Client: The target is SsgA, the sporulation and cell division protein from Streptomyces.

Target sequence: MGQEKPYAGAREAIWWTEAMLQRDGVSLRVVTSFHYTSQDPYAARITFHPDPEEKTGIPWFVERDLLTAGMRARAGAGDVQAWPAPGPAGDPCVMLQIGPSSGRALFRIDAPELREWLTLTHSLVPPGEEAAHVDWRPLERLLAEQA

Starting minibinder: MSAASLSSLSRRERRAARQVAELLRRASGREPTRQDVAILLRVLLKIANGDTNIPDSAYDSAPVRAVGEAILRAR

This is the structural model for those sequences.
């Protein structure tokens, strides 16, 4: 497998894997990273590296809760959607659909590994406790300006 | 962190969510979904903290994108 086990530092959890891009009946391996930091507690950064010669990947910011919900049932209503599905050998996977209708990409991701990484993120910031890691004052000022 | 502090943070989040829902309602004329409110809340947190480079993935809903872009343009 080209996947690495997820690991966590003091404020982050990082997982490198190969997402399987589904295209015209073929699966293509794309090196992919999942990064979570307690300093941005609601979001996960998913970065795709389709060209190994490029140092910079294609980042997508996805709600952590969308990924969690996508493990159980279809989640998302726009440019990012996730849902559980069996892989080619019947192994548990999560499908991740990314992009607008004009340029969607569909990836298959190993469900046990995603669950492990999400569990590490939950050990850093438990679901429901994200607000304690956020400075709300700038948002409160912005929202007051909009009233 | 005391129980009073945690309760205060929950009230701040709920208040912000209600204000965000009103922004969405005003822009679309319809009741926003819970997901749209959550996404726009996070987008506005980024904007409020000076992060104006928000990738397309943060806008997984057209109403959210419309409000977020309007607020960015106004600032």

Consultant: Every structure and binding outcome here comes from computation rather than experiment.

Client: Can you tell me whether leucine in place of the binder's Gln35, with phenylalanine in place of Arg42, improves affinity?

Consultant: No, predicted affinity drops. Arg42 packs against target Tyr42 and forms a salt bridge with target Glu63. Phenylalanine keeps the packing and adds target Ala43, but cannot pair with a charge, which may be the cost. Leu35 loses glutamine's faint touch on target Leu66. The starting design remains the incumbent, our best so far.

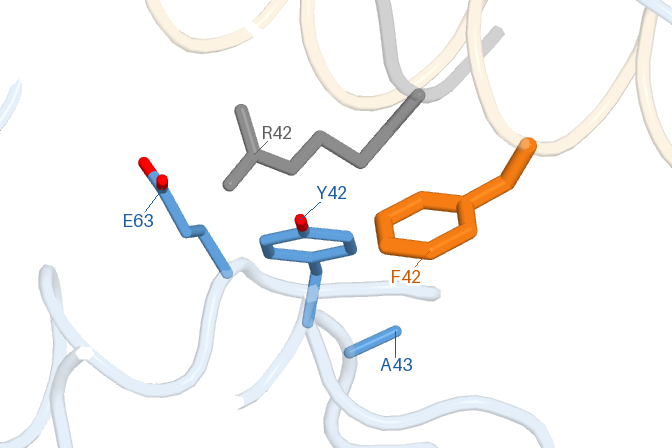
Phenylalanine (orange) in place of Arg42 (gray), with target Tyr42, Ala43 and Glu63 (blue). In every panel, a dashed line is a polar contact in that particular model; the text follows the consensus of the predictions, so the two can differ.

Client: Does asparagine in place of Glu13, with tryptophan in place of Lys46, leave binding unchanged?

Consultant: No, modelled binding goes down. Asn13 still meets target Trp136 but lacks glutamate's hydrogen bond to target Tyr42. Trp46 trades a salt bridge with target Asp40 for packing against target Phe61. Either lost polar contact could be responsible.

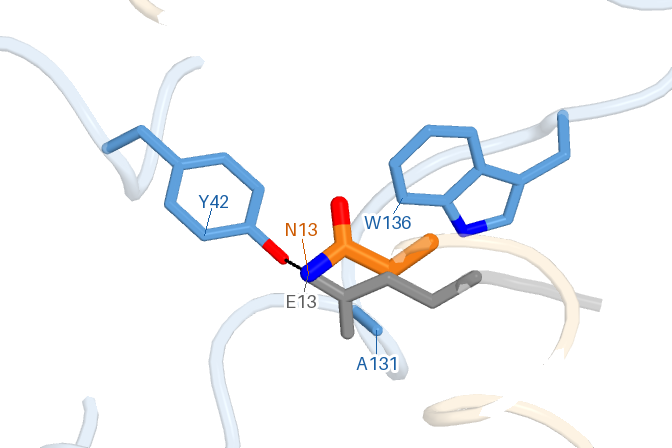
Asparagine in place of Glu13, with target Tyr42, Ala131 and Trp136.

Client: True or false: valine in place of Ser57, with tyrosine in place of Arg65, changes binding very little.

Consultant: True, as predicted. The loop's contact from Ser57 to target Trp60 disappears, apparently at little cost, and neither residue at 65, in the third helix, engages the target steadily. The incumbent stays.

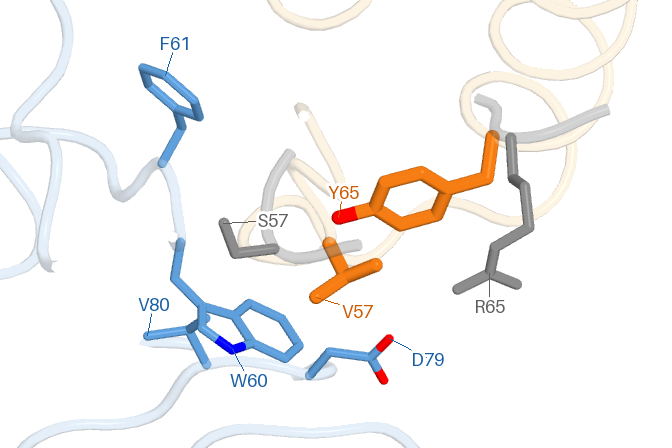
Valine in place of Ser57 and tyrosine in place of Arg65, with target Trp60, Phe61, Asp79 and Val80.

Client: Does isoleucine in place of Leu44, with phenylalanine in place of Ala48, improve affinity?

Consultant: No, predicted affinity drops sharply. Ala48, in the second helix, nestles against target Pro138, Leu139 and Leu142, while Leu44 only grazes that target helix. A ring may not fit where a methyl group sits, but this mutant cannot be placed reliably, so its contacts are unknown.

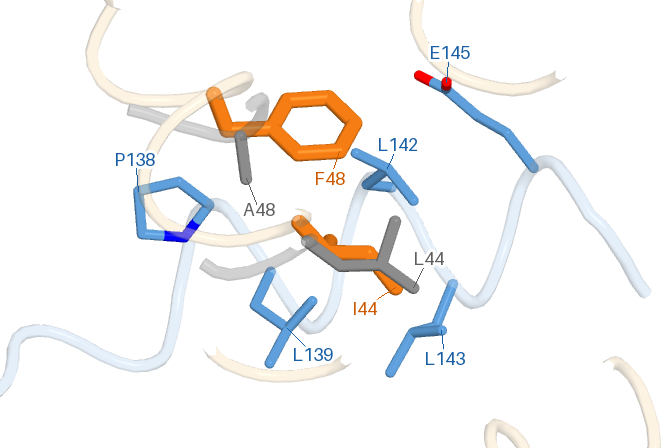
Phenylalanine in place of Ala48 and isoleucine in place of Leu44, overlaid on the incumbent's pose beside target Pro138, Leu139 and Leu142.

Client: Is binding unchanged with histidine in place of Ile39 and leucine in place of Ala48?

Consultant: No, computed binding goes far down, again without a trustworthy pose. Ile39 only brushes target Glu63, so the likelier culprit is the extra bulk at 48, which this mutant shares with the previous one.

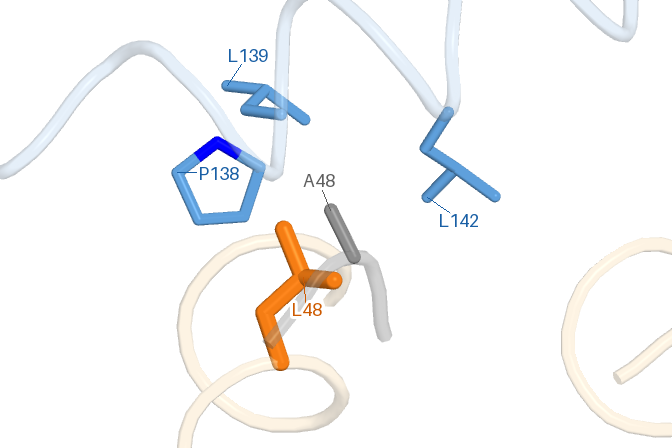
Leucine in place of Ala48, with target Pro138, Leu139 and Leu142.

Client: True or false: isoleucine in place of Ala38, with methionine in place of Arg65, makes little difference.

Consultant: False; predicted binding improves greatly, and this mutant becomes the incumbent. Ala38, in the second helix, has no steady partner, whereas the larger isoleucine reaches target Glu63. Position 65 still makes no lasting contact, so Ile38 probably matters more, though it is not tested alone. The first helix shifts its contacts too: binder Arg12 gains target Trp136, while binder Leu9 leaves target Ala132.

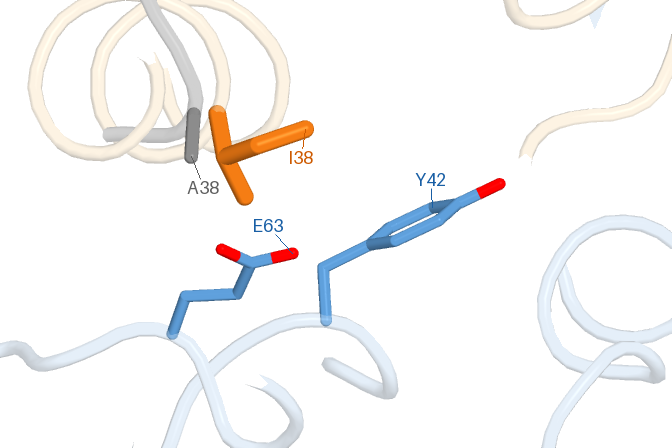
Isoleucine in place of Ala38, with target Tyr42 and Glu63 and the earlier binder overlaid on the new pose.

Client: Does alanine in place of Leu9, with glycine in place of Asp60, raise affinity?

Consultant: Yes, predicted affinity improves, and both edits carry forward. Ala9 settles against target Ala131, where leucine has no steady hold. In the loop, Asp60 skims target Trp60 and Phe61, and glycine skims only the former. Smaller residues may let the binder seat better: its Ile38 gains target Tyr42, and its Arg75 forms a salt bridge with target Glu145.

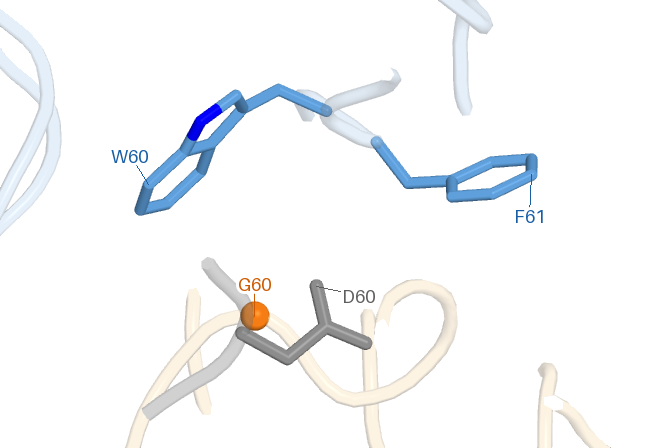
Glycine in place of Asp60, with target Trp60 and Phe61.

Client: Does lysine in place of Arg42, with isoleucine in place of Ala58, leave binding unchanged?

Consultant: No, modelled binding goes down. In this incumbent, Arg42 pairs with target Asp40 and lies against target Phe61. Lysine does both, but binder Lys46 loses its own bridge to that aspartate, so keeping the charge may not suffice. Ile58 also gives up alanine's light touch on target Phe61.

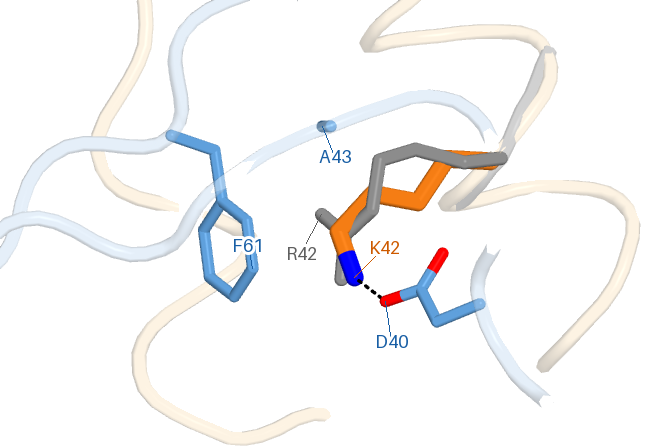
Lysine in place of Arg42, with target Asp40, Ala43 and Phe61.

Client: True or false: glutamine in place of Ile71, with tryptophan in place of Arg75, hardly alters binding.

Consultant: False; predicted binding deteriorates. Ile71 packs against target Leu142 and Gln146, while glutamine only hydrogen-bonds to the latter. At the binder's end, Trp75 keeps target Leu142 and adds Leu139 but forfeits the bridge to Glu145. The new contacts seem not to repay the lost ones.

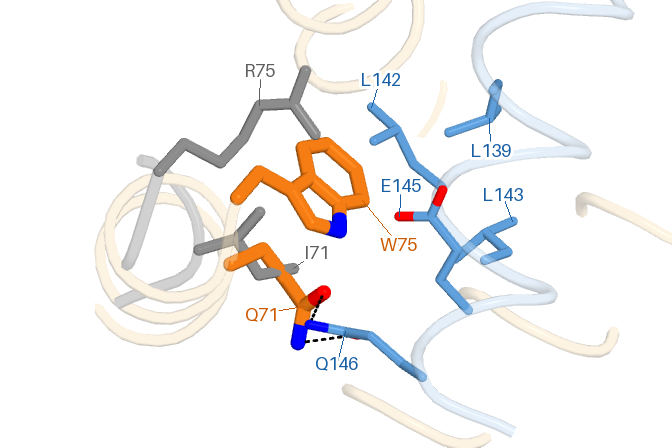
Tryptophan in place of Arg75 and glutamine in place of Ile71, with target Leu139, Leu142, Glu145 and Gln146.

Client: Is affinity better with leucine in place of Arg12 and valine in place of Ser57?

Consultant: No, computed affinity drops. Leu12 retains the packing against target Trp136 but loses arginine's salt bridge to target Glu140. Val57 loses serine's contact, now with target Pro59. Since that valine is tolerated in an earlier mutant, the missing bridge is the likelier cause.

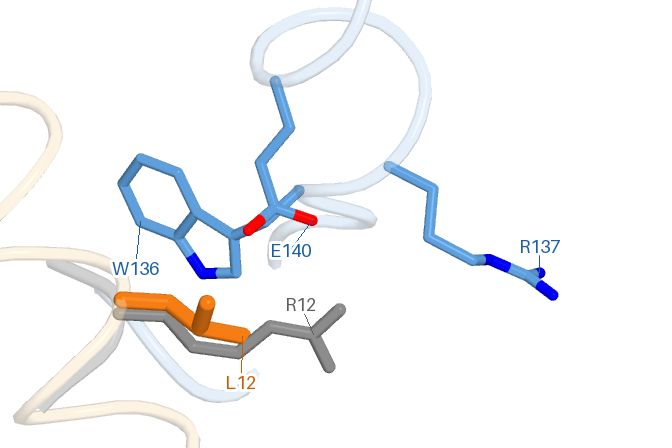
Leucine in place of Arg12, with target Trp136, Arg137 and Glu140.

Client: Does binding stay the same with arginine in place of Ser10 and glutamate in place of Ala58?

Consultant: No, predicted binding goes up, making this the incumbent. Glu58 is long enough to rest against target Phe61, which alanine hardly reaches. Arg10 keeps serine's glancing contact with target Ala131 and adds one with Gly128. Nearby, binder Met1 and Leu6 pick up target Ala132 and Glu129, respectively. Either edit could account for the gain.

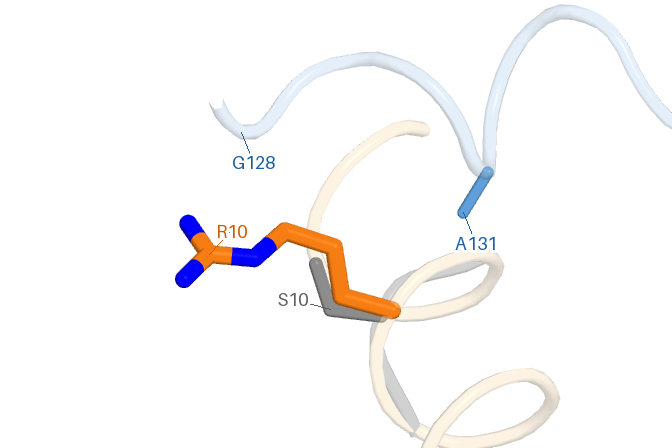
Arginine in place of Ser10, with target Gly128 and Ala131.

Client: True or false: valine in place of Gln19, with isoleucine in place of Gln35, changes binding very little.

Consultant: False; modelled binding deteriorates. Both residues at 19 meet target Leu143. Gln35, however, now hydrogen-bonds to the backbone of target Phe61 and Glu63 and touches Val80. Isoleucine lies against target Leu66 instead and has no amide for those bonds, which plausibly explains the decline.

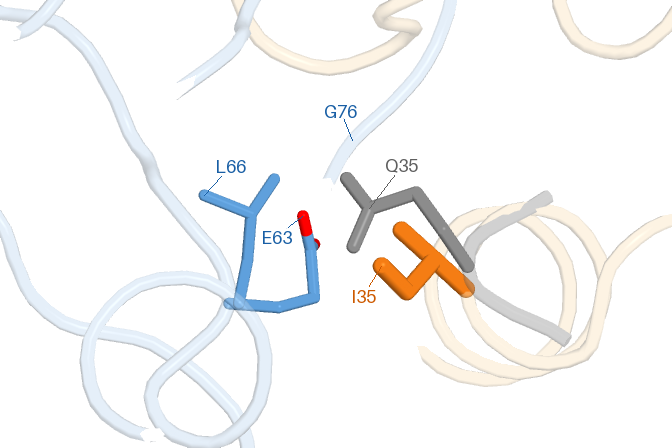
Isoleucine in place of Gln35, with target Glu63, Leu66 and Gly76 and the earlier binder overlaid on the new pose.

Client: Does aspartate in place of Glu58, with valine in place of Ile71, improve affinity?

Consultant: No, predicted affinity is steady, so the incumbent stays. Each edit shortens a side chain while preserving its chemistry and partners: target Phe61 for Asp58, and target Leu142 and Gln146 for Val71.

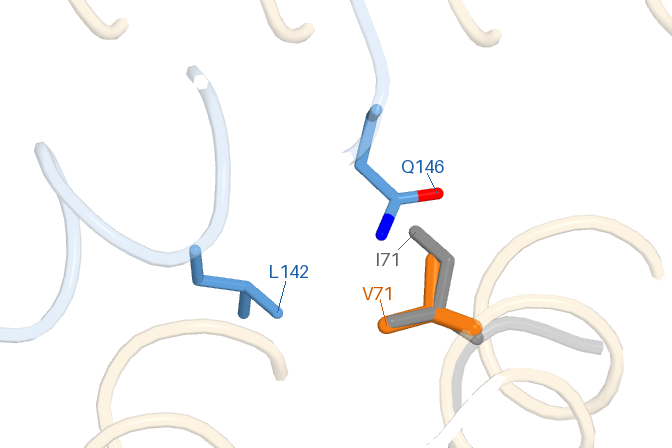
Valine in place of Ile71, with target Leu142 and Gln146.

Client: Does proline in place of Thr33, with alanine in place of Leu40, leave binding unchanged?

Consultant: Yes, computed binding is about the same, and neither edit is kept. Proline, in the loop before the second helix, meets target Ala77 as threonine does. Position 40 has no stable target contact either way.

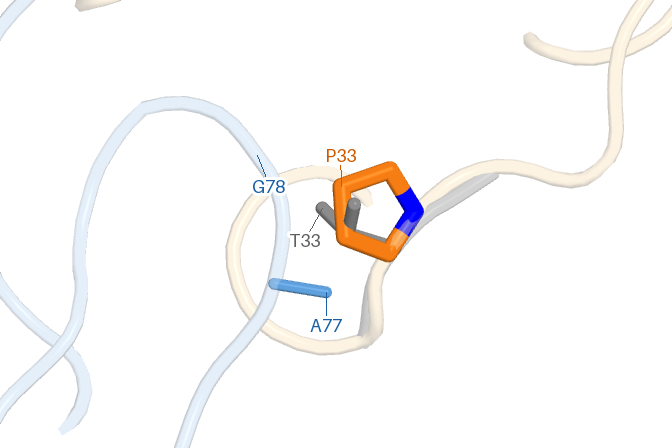
Proline in place of Thr33, with target Ala77 and Gly78.

Client: True or false: tyrosine in place of Arg15, with phenylalanine in place of Gln35, has little effect.

Consultant: False; predicted binding deteriorates. Tyr15 loses only a marginal contact with target Glu140. Phe35 spreads across target Glu63, Asp65, Leu66 and Gly76, but glutamine's backbone hydrogen bonds vanish, as does the bridge from binder Arg34 to target Glu63. Broader packing appears a poor substitute for these polar contacts.

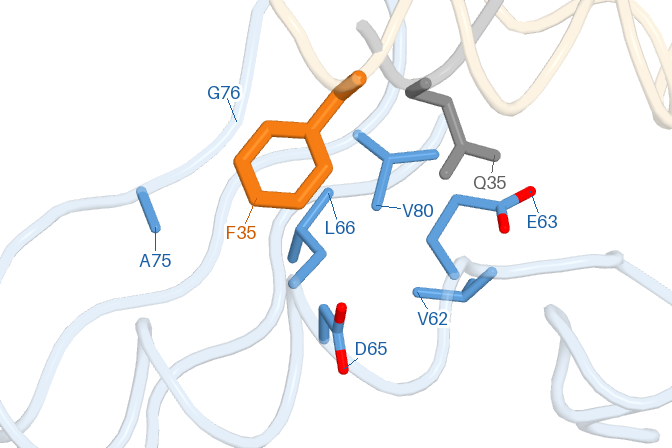
Phenylalanine in place of Gln35, with target Glu63, Asp65, Leu66 and Gly76.

Client: Does affinity rise with arginine in place of Gln35 and isoleucine in place of Ala48?

Consultant: No, expected affinity drops steeply. Arg35 exchanges the backbone hydrogen bonds for a salt bridge to target Glu63, while binder Arg34 loses its own. Ile48 touches the same residues as alanine, so its contacts alone don't explain the fall, but crowding would fit the other enlargements there.

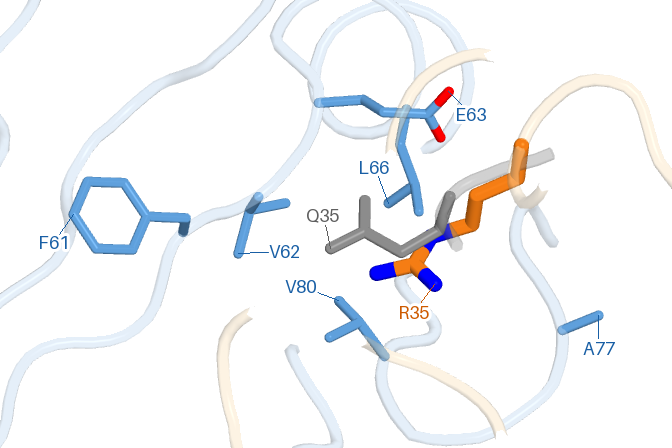
Arginine in place of Gln35, with target Phe61, Glu63 and Val80.

Client: Is binding unchanged by arginine in place of Leu6 and phenylalanine in place of Leu41?

Consultant: No, modelled binding goes down. Leu6 packs against target Glu129, which arginine scarcely touches despite its opposite charge. Phe41 keeps leucine's contacts with target Tyr42 and Trp136 and adds Leu139. The contacts give no clear reason for the decline.

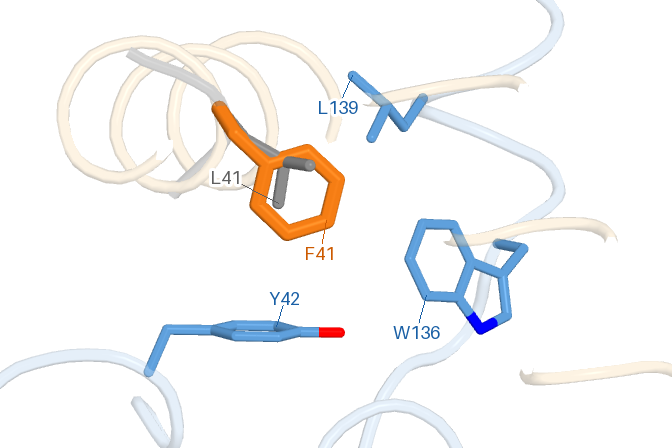
Phenylalanine in place of Leu41, with target Tyr42, Trp136 and Leu139.

Client: True or false: valine in place of Leu41, with tryptophan in place of Ala48, changes binding very little.

Consultant: False; predicted binding deteriorates severely. The shorter Val41 holds target Trp136 but misses Tyr42. Trp48 keeps target Pro138 and Leu142 but loses Leu139, and binder Arg75 comes away from target Leu142. Bulk at 48 is again the main suspect.

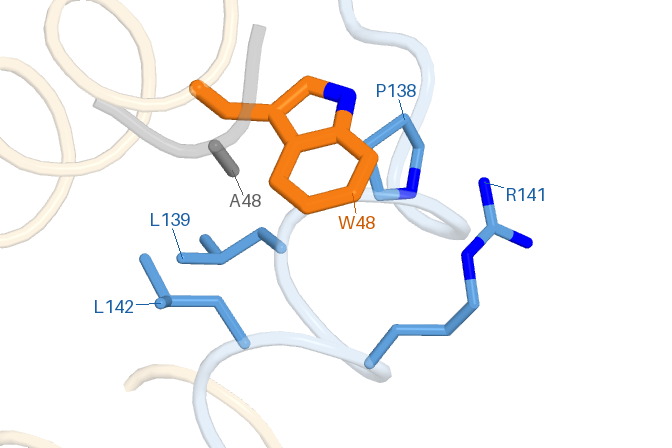
Tryptophan in place of Ala48, with target Pro138, Leu139, Arg141 and Leu142.

Client: Which design ranks highest overall?

Consultant: The incumbent carrying Ala9, Arg10, Ile38, Glu58, Gly60 and Met65. It is predicted to bind far better than the start, with a confidently modelled interface.

Its sequence: MSAASLSSARRRERRAARQVAELLRRASGREPTRQDVIILLRVLLKIANGDTNIPDSEYGSAPVMAVGEAILRAR

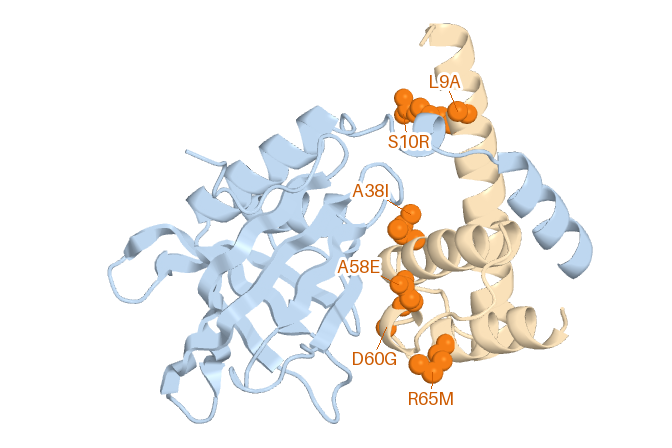
The final complex, with the target pale blue, the binder pale orange and side chains that differ from the start as orange spheres.

Client: What does this target want from a binder?

Consultant: The predictions favor compact, nonpolar side chains against the target helix bearing Trp136, Leu139 and Leu142: the binder's Leu41, Leu45 and Ala48, with isoleucine or valine at 71. Around target Tyr42, Phe61 and Glu63, they favor isoleucine at 38 for packing, glutamine at 35 and glutamate at 13 for hydrogen bonds, and glutamate or aspartate at 58. They also favor arginines facing the target's acids: binder position 12 with Glu140, 34 with Glu63 and Asp65, and 42 with Asp40.

They disfavor trading those polar contacts for hydrophobic surface and, most of all, enlarging Ala48. Every mutant that enlarges it ranks far worse, although each carries a second edit.